Mutating a Helical Minibinder Against a Cupin Domain Protein

The surface covered by the binder lies on a cupin domain protein from Mycobacteriales and consists mostly of loops. A stretch rich in proline and histidine runs through it, accompanied by several aspartates and a few aromatic side chains. The binder, a 92-residue miniprotein, began with its second, third and fourth helices against this surface.

Target sequence, possibly one domain of a larger protein: MPNRVIHARLDTLPTESLAGGALVRTAVRGDQSLITINWFHPGHSVQTPPPHSHPFDQVSFVFSGKIGFDVDGEVYEVAAGEVLHIPADAPHTAWLIGDEVALNVDVYAPVRDDYRHLVAHQADAFND

Starting binder sequence: MSEEELRRALRELVERARERAREFRDPRELARYVNRELYAILEANRGFEALRRYVQSQIFEREGIEGLSHPEAVSLVVREIVRIVMEERARE

Predicted starting complex, target first:
């Protein structure tokens, strides 16, 4: 049983702005999961940082638009309605394909500690 | 995590990377080792924001990039450590 139920519109959750505004991110967590919600915006000149990796896997959904993923040197074009599993330690990066805002949702388990700041709005609901 | 603690942890990580470089002929293997070690350090010390702020200030001054995420900051540090260690190894 969760300590507190959250019901909110995604656009009211606190966000961070990345890559000069090209990527806007928020997150929600449970006891054993963390989910990021990512909006990729067009109209930015993109010099992305190099691919990053982490010691846990992720499952990446695209719900609108299209996003390119480079995973360990192989490119996947992921359109709305598609999913990509990225293994632990695999270097990866992503970019917007096209000129419409894309919506990507990434699922992590367990809760990733490097994203704790994104779920500070839920701190009172969890004892960790 | 204080900046002093972070700098000390990073120096110690570089030393461990130097020791392990003989075992990892492929730089990608060294990068995986360094990345996992840095994540462990930062998780244990709640240091991700301290690292991000440190790296972000340096990247902004040199390249004008804003909006660096926590994992991106880790990745940039890992790449720099691997670069330094592999260049030193090539000179030996």
């Amino acid at each position: 049983m969760p300590n507190r139920v959250i019901h909110a519109r995604l656009d009211t959750l606190p966000t961070e702005s990345l890559a000069g505004g090209a990527l806007v991110r928020t997150a929600v967590r449970g006891d054993q999961s963390l989910i990021t919600i990512n909006w990729f915006h067009p109209g930015h000149s993109v010099q992305t940082p190099p691919p990053h990796s982490h010691p846990f896997d992720q499952v990446s959904f695209v719900f609108s638009g299209k996003i390119g993923f480079d995973v360990d040197g192989e490119v996947y074009e992921v359109a709305a309605g598609e999913v990509l599993h990225i293994p632990a330690d695999a270097p990866h990066t992503a970019w917007l394909i096209g000129d419409e805002v894309a919506l990507n949702v990434d699922v992590y388990a367990p809760v990733r500690d490097d994203y704790r700041h994104l779920v500070a709005h839920q701190a009172d609901a969890f004892n960790d | 995590m204080s900046e002093e603690e972070l700098r000390r942890a990073l120096r110690e990580l570089v030393e461990r990377a130097r020791e392990r470089a003989r075992e990892f002929r492929d730089p990608r293997e060294l990068a995986r080792y360094v990345n996992r070690e840095l994540y462990a350090i930062l998780e244990a010390n709640r240091g991700f924001e301290a690292l991000r702020r440190y790296v972000q200030s340096q990247i902004f001054e040199r390249e004008g990039i804003e909006g660096l995420s926590h994992p991106e900051a880790v990745s940039l540090v890992v790449r720099e450590i691997v670069r330094i260690v592999m260049e030193e190894r090539a000179r030996e």

All structures and outcomes were computed, not measured, with each effect judged by comparing predicted interfaces. Every step was made on the best design so far, called the template, and compared with it. Mutations always refer to the binder.

1. The mutations R36Y, R46K, F48L and P71F together were predicted to diminish binding greatly. Binder Arg36 had formed a salt bridge with target Asp89, Phe48 had rested on target Asp113 and Asp114, and Pro71 on target Tyr115, while Arg46 lay near the like-charged target Arg116. The variant could not be placed reliably, and no single mutation could be blamed.

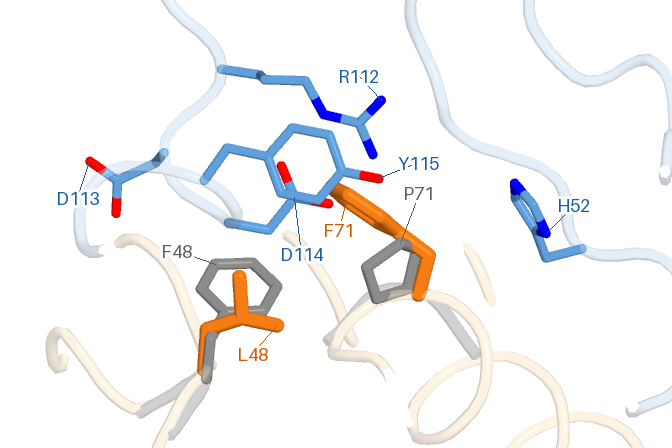
P71F and F48L, laid onto the earlier pose near target His52, Asp113, Asp114 and Tyr115, with old side chains gray, new ones orange and target residues blue. Each close-up shows one of several predicted models, with close polar atoms joined by dashes; the text follows the consensus of the predictions, so the two can differ.

2. Y39G with L76Y underperformed badly in silico, leaving no dependable pose. Binder Tyr39, on the second helix, had packed against target His54, Pro55, Phe56 and Asp114 and hydrogen-bonded to the last. Glycine offers no side chain for this, and tyrosine may also have been too bulky where binder Leu76 met target Pro50.

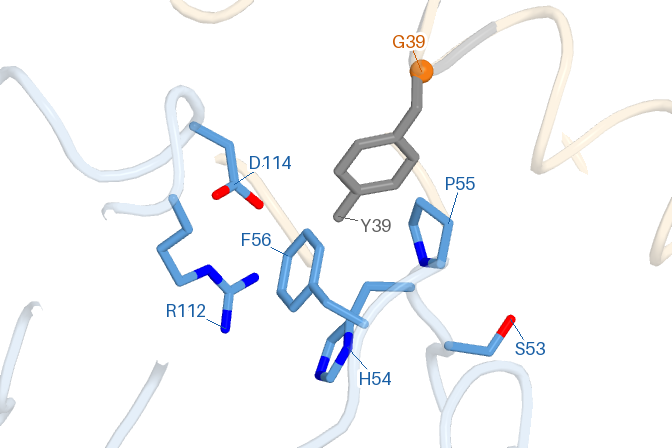
Y39G, laid onto the earlier pose beside target His54, Pro55, Phe56 and Asp114.

3. S69R made the design less likely to bind, by the model. Binder Ser69, in the loop before the fourth helix, had touched target Leu18. A long, charged side chain may fit poorly beside that leucine, although the variant's pose was too uncertain to tell.

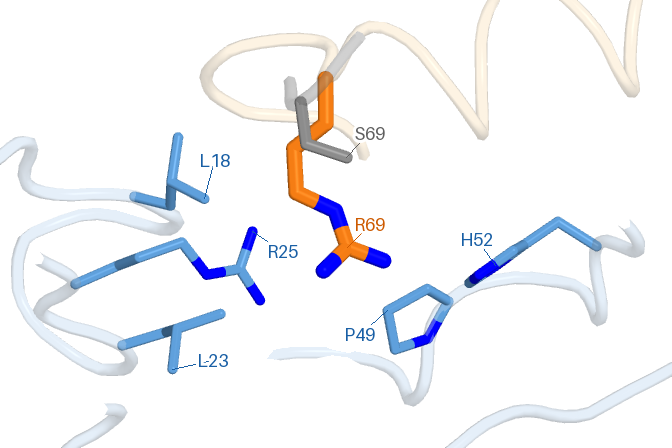
S69R near target Leu18, Arg25 and Pro49.

4. Y39K alone sharply diminished predicted binding, and the model found no convincing arrangement. Lysine could in principle pair with target Asp114, but it lacks the flat ring that had lain against target His54, Pro55 and Phe56. Charge apparently could not substitute for that packing.

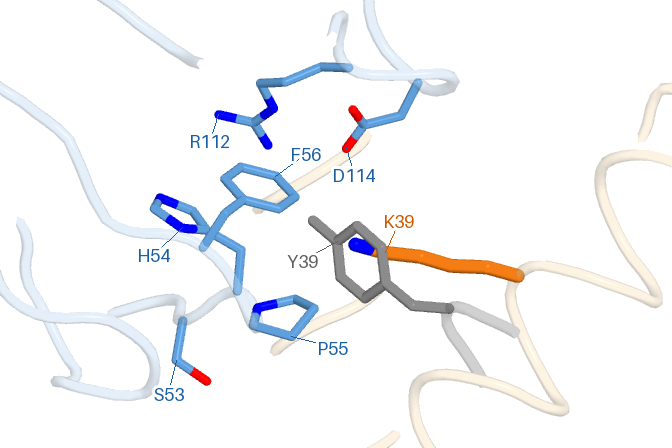
Y39K among target His54, Pro55, Phe56 and Asp114.

5. With F48Y, the design was far less likely to bind, by the model. The mutation added only a hydroxyl to the third-helix ring that had contacted target Asp113 and Asp114. The site may have little room for a polar tip, but no trustworthy pose was available to confirm this.

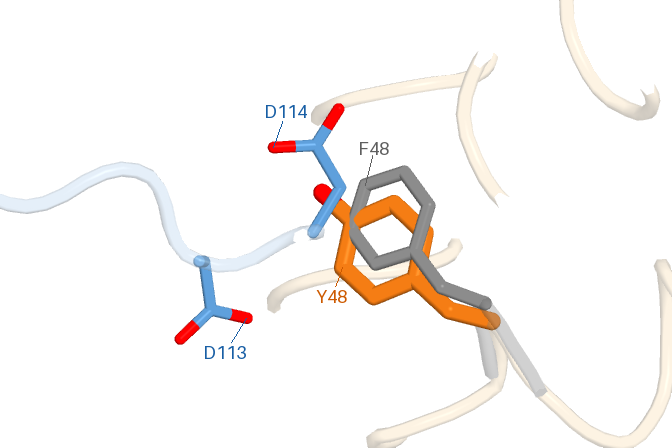
F48Y beside target Asp113 and Asp114.

6. R36M underperformed the template in silico. Binder Arg36, on the second helix, had packed on target Pro55 besides pairing with Asp89, whereas methionine kept no stable contact. A hydrogen bond from neighboring binder Asn35 to target Ser53 also disappeared. A long side chain without a polar end seemed insufficient here.

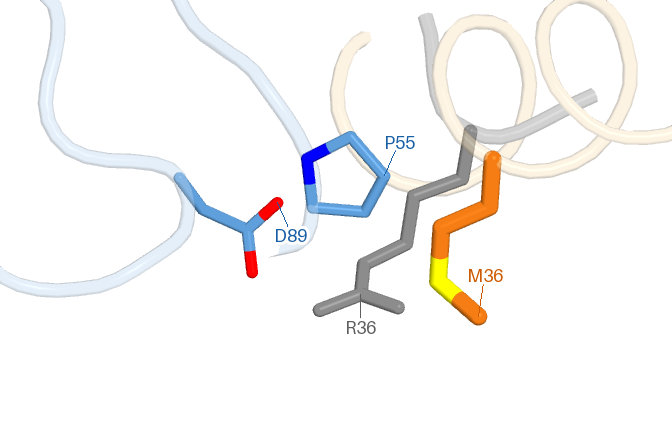
R36M near target Pro55 and Asp89.

7. Combining Y39K with R79S was predicted to weaken binding severely. The binder lost its tyrosine ring and the arginine that had leaned on target Pro50, and no clear pose remained. Since Y39K alone had a similar effect, the step revealed little about position 79.

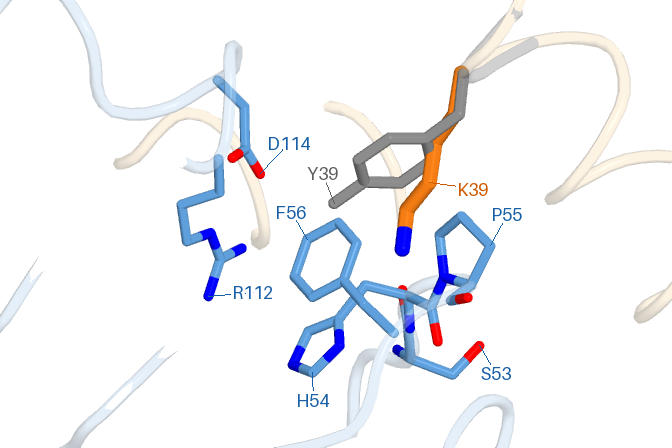
Y39K, laid onto the earlier pose near target His54, Pro55, Phe56 and Asp114.

8. R36H with R46Q left predicted binding about the same, and the template was kept. Binder His36 packed on target Pro55 and Asp89 and replaced the salt bridge with a hydrogen bond to Asp89. Gln46 removed the like charge near target Arg116 but made no lasting contact. Set beside step 6, this suggested that a polar partner for Asp89 mattered, though the two mutations could have offset each other.

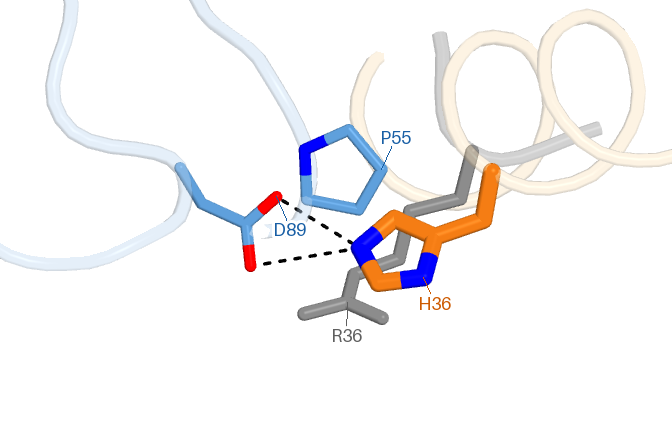
R36H beside target Pro55 and Asp89.

9. The pair Y39D and F48D fell far short of the template in silico and gave no credible pose. Two rings that had contacted target Asp114 became short, negative side chains. Lost packing and repulsion from the target's aspartates were both plausible causes.

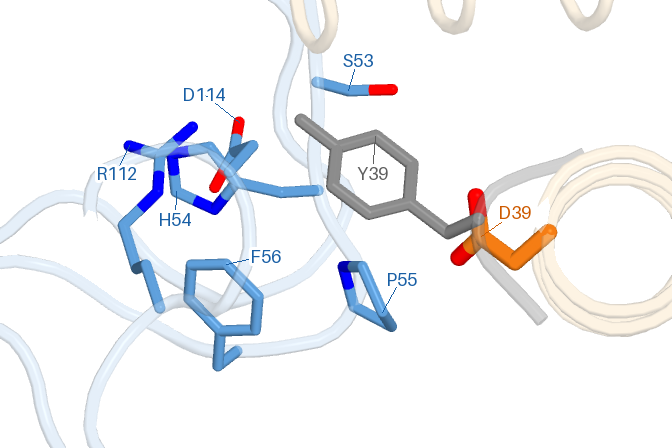
Y39D near target His54, Pro55, Phe56 and Asp114.

10. F48E and P71E together made binding much less likely, by the model, which could not settle on a placement. Binder Phe48 and Pro71 had supplied nonpolar contacts along target Asp113, Asp114 and Tyr115. Glutamates probably suited this already acidic stretch poorly.

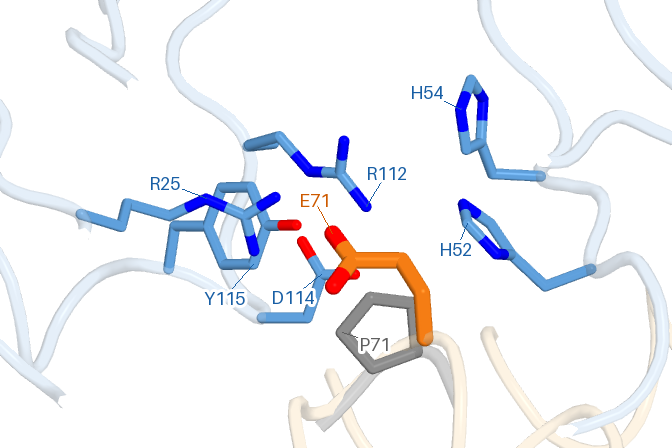
P71E, laid onto the earlier pose near target His52, Asp114 and Tyr115.

11. A large loss of binding was predicted for E43M, S69P, P71F and E72K in combination. The original binder residues had touched target Asp113, Leu18, Tyr115 and Pro49, respectively. Moving a proline at the start of the fourth helix may have distorted the backbone, but an unresolved pose and simultaneous mutations left the cause open.

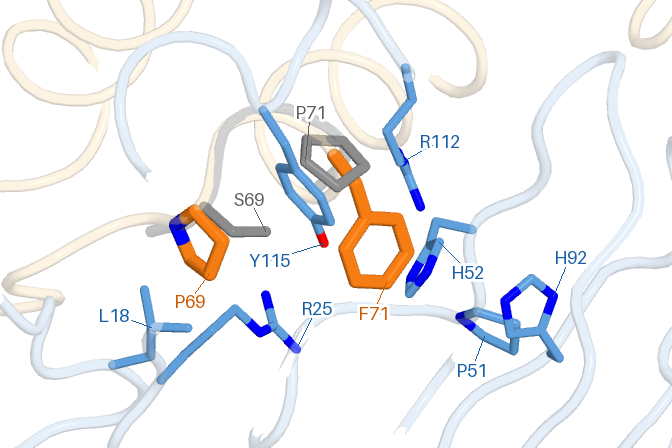
P71F and S69P, laid onto the earlier pose near target Leu18, Arg25, His52 and Tyr115.

12. E37Q with L51A outperformed the template in silico and replaced it. Neither position, on the second and third helices, held a steady target contact before or after, and binder Arg79 ceased to touch target Pro50. The contacts did not explain the gain. Removing a negative charge or adjusting the packing between helices might have contributed.

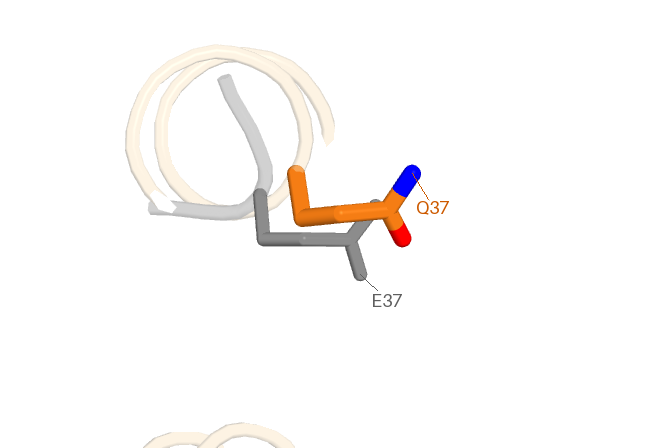
E37Q, with no target residue near enough to be drawn.

13. I65V made no appreciable difference in silico and was not retained. This binder loop position had no persistent target contact as isoleucine or as the slightly smaller valine.

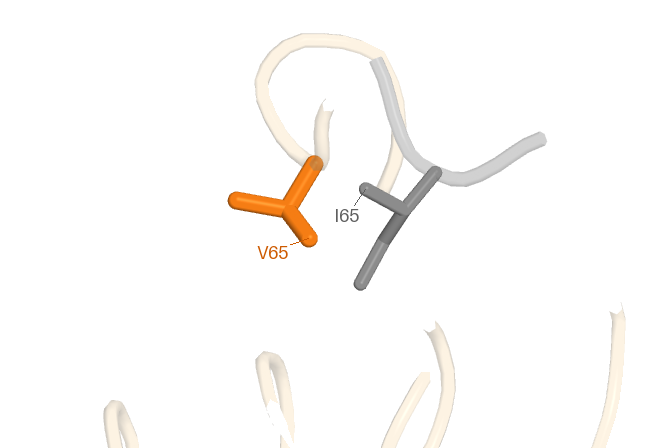
I65V, with no target residue within drawing range.

14. L42V was predicted to diminish binding drastically, and the pose became unreliable. Binder Leu42 had only grazed target Asp113, so direct contact hardly accounted for the loss. Valine is shorter and less favorable in helices, and it may have unsettled the second helix, which carries Tyr39.

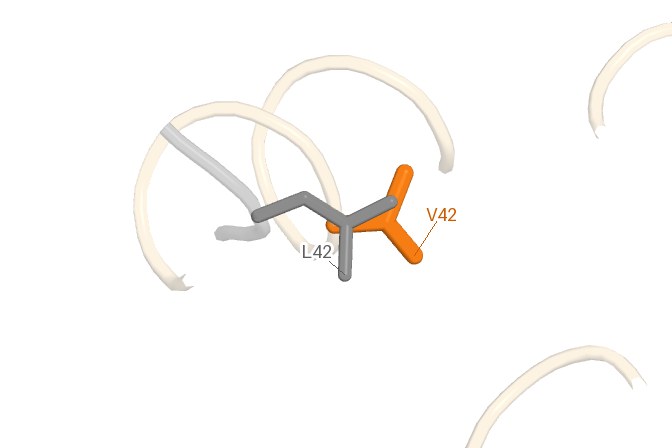
L42V, shown without target residues because none lies close enough.

15. R36A underperformed by a wide margin in silico, with no well-defined pose. Alanine is too short to replace arginine's packing on target Pro55 and cannot pair with Asp89. Together with methionine and histidine, it suggested that the position needed both reach and a hydrogen-bond donor.

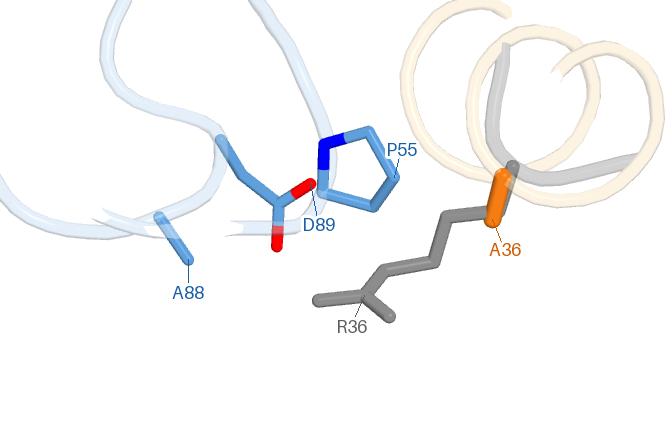
R36A near target Pro55, Ala88 and Asp89.

16. A73H was predicted to boost binding, and the variant became the template. Neither residue at this fourth-helix position engaged the target consistently, and nearby binder His70 lost its hydrogen bond to the backbone of target Asp114. The benefit could be assigned to this one mutation, but the contacts gave no reason for it.

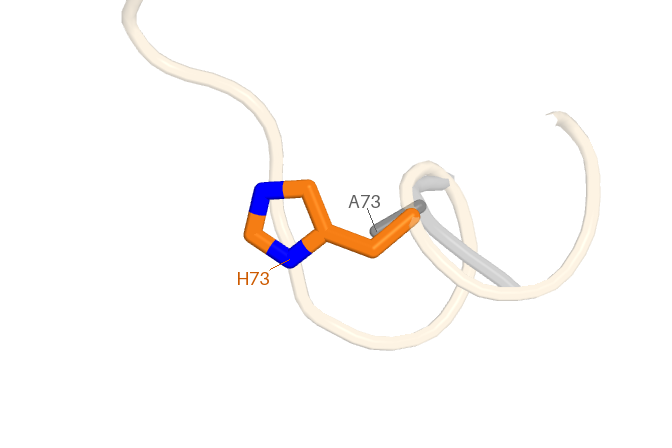
A73H, with no target residue close enough to appear.

17. N35I with Y39R left the design far less likely to bind, by the model, and without a secure pose. Binder Asn35 had hydrogen-bonded to target Ser53, including its backbone, which an isoleucine side chain cannot do. Arginine, like lysine earlier, may have been a poor stand-in for the tyrosine ring, though the two effects were not separated.

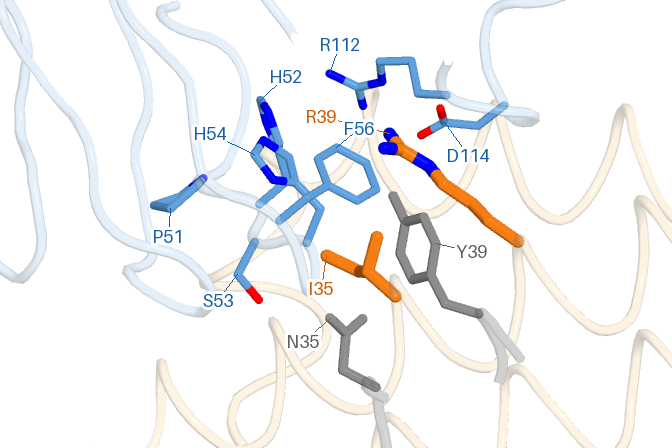
Y39R and N35I, laid onto the earlier pose near target Ser53, His54, Phe56 and Asp114.

18. F60L with I65V performed on a par with the template in silico and was set aside. Both binder loop positions stayed hydrophobic, and neither made regular contact with the target before or after.

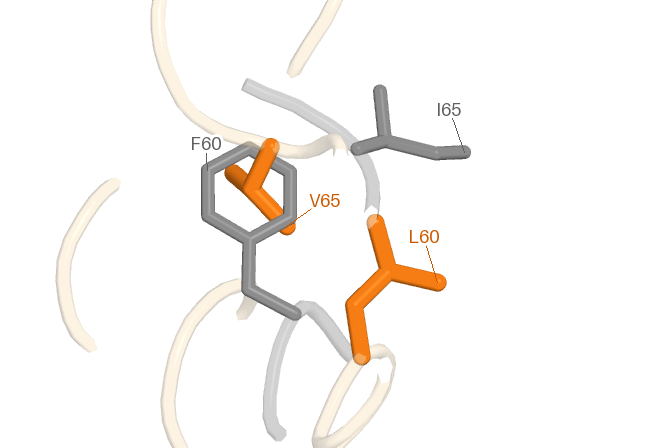
I65V and F60L, with no target residue near enough to be shown.

19. I59G, E61N, I65V and E92Q together boosted predicted binding and were carried forward. Binder Val65 now packed on target Gln47 and Pro49, and binder Glu66 gained backbone-to-backbone hydrogen bonds with target Ala19 and Gly20. The other mutated positions remained out of steady contact. Because I65V alone had been neutral on an earlier template, glycine and asparagine may have let the loop bend toward the target, but no single mutation could be credited.

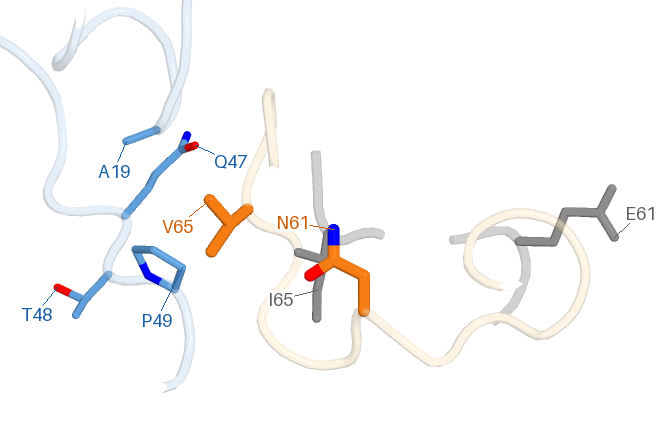
I65V and E61N with target Ala19, Gln47, Thr48 and Pro49.

The best design came from step 19 and carried E37Q, L51A, I59G, E61N, I65V, A73H and E92Q. It far outperformed the starting binder in silico, and its interface was predicted with confidence.

Final binder sequence: MSEEELRRALRELVERARERAREFRDPRELARYVNRQLYAILEANRGFEAARRYVQSQGFNREGVEGLSHPEHVSLVVREIVRIVMEERARQ

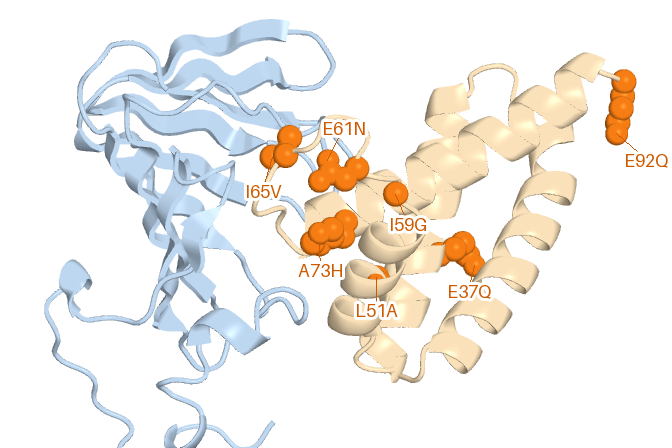
The whole final complex, with the target pale blue, the binder pale orange and side chains that differ from the start as orange spheres.

Against this target, the predictions favored keeping the core contacts of the binder. These were a tyrosine at 39 against target His54, Pro55, Phe56 and Asp114, a phenylalanine at 48 against target Asp113 and Asp114, and a side chain at 36 able to reach and hydrogen-bond to target Asp89, either arginine or possibly histidine. Leucine was preferred to valine at 42. Binder Asn35 on target Ser53, and Pro71, Glu72 and Leu76 along target Pro49, Pro50, His52 and Tyr115, also contributed contacts, although they were never mutated alone.

The model disfavored lysine at 39, tyrosine at 48, methionine or alanine at 36, arginine at 69, and combinations that placed acids beside the target's aspartates. Its gains all came from mutating positions that had no steady target contact. It favored an intact core, histidine at 73, and a loop at binder positions 65 to 67 lying against target Ala19, Gly20, Gln47 and Pro49.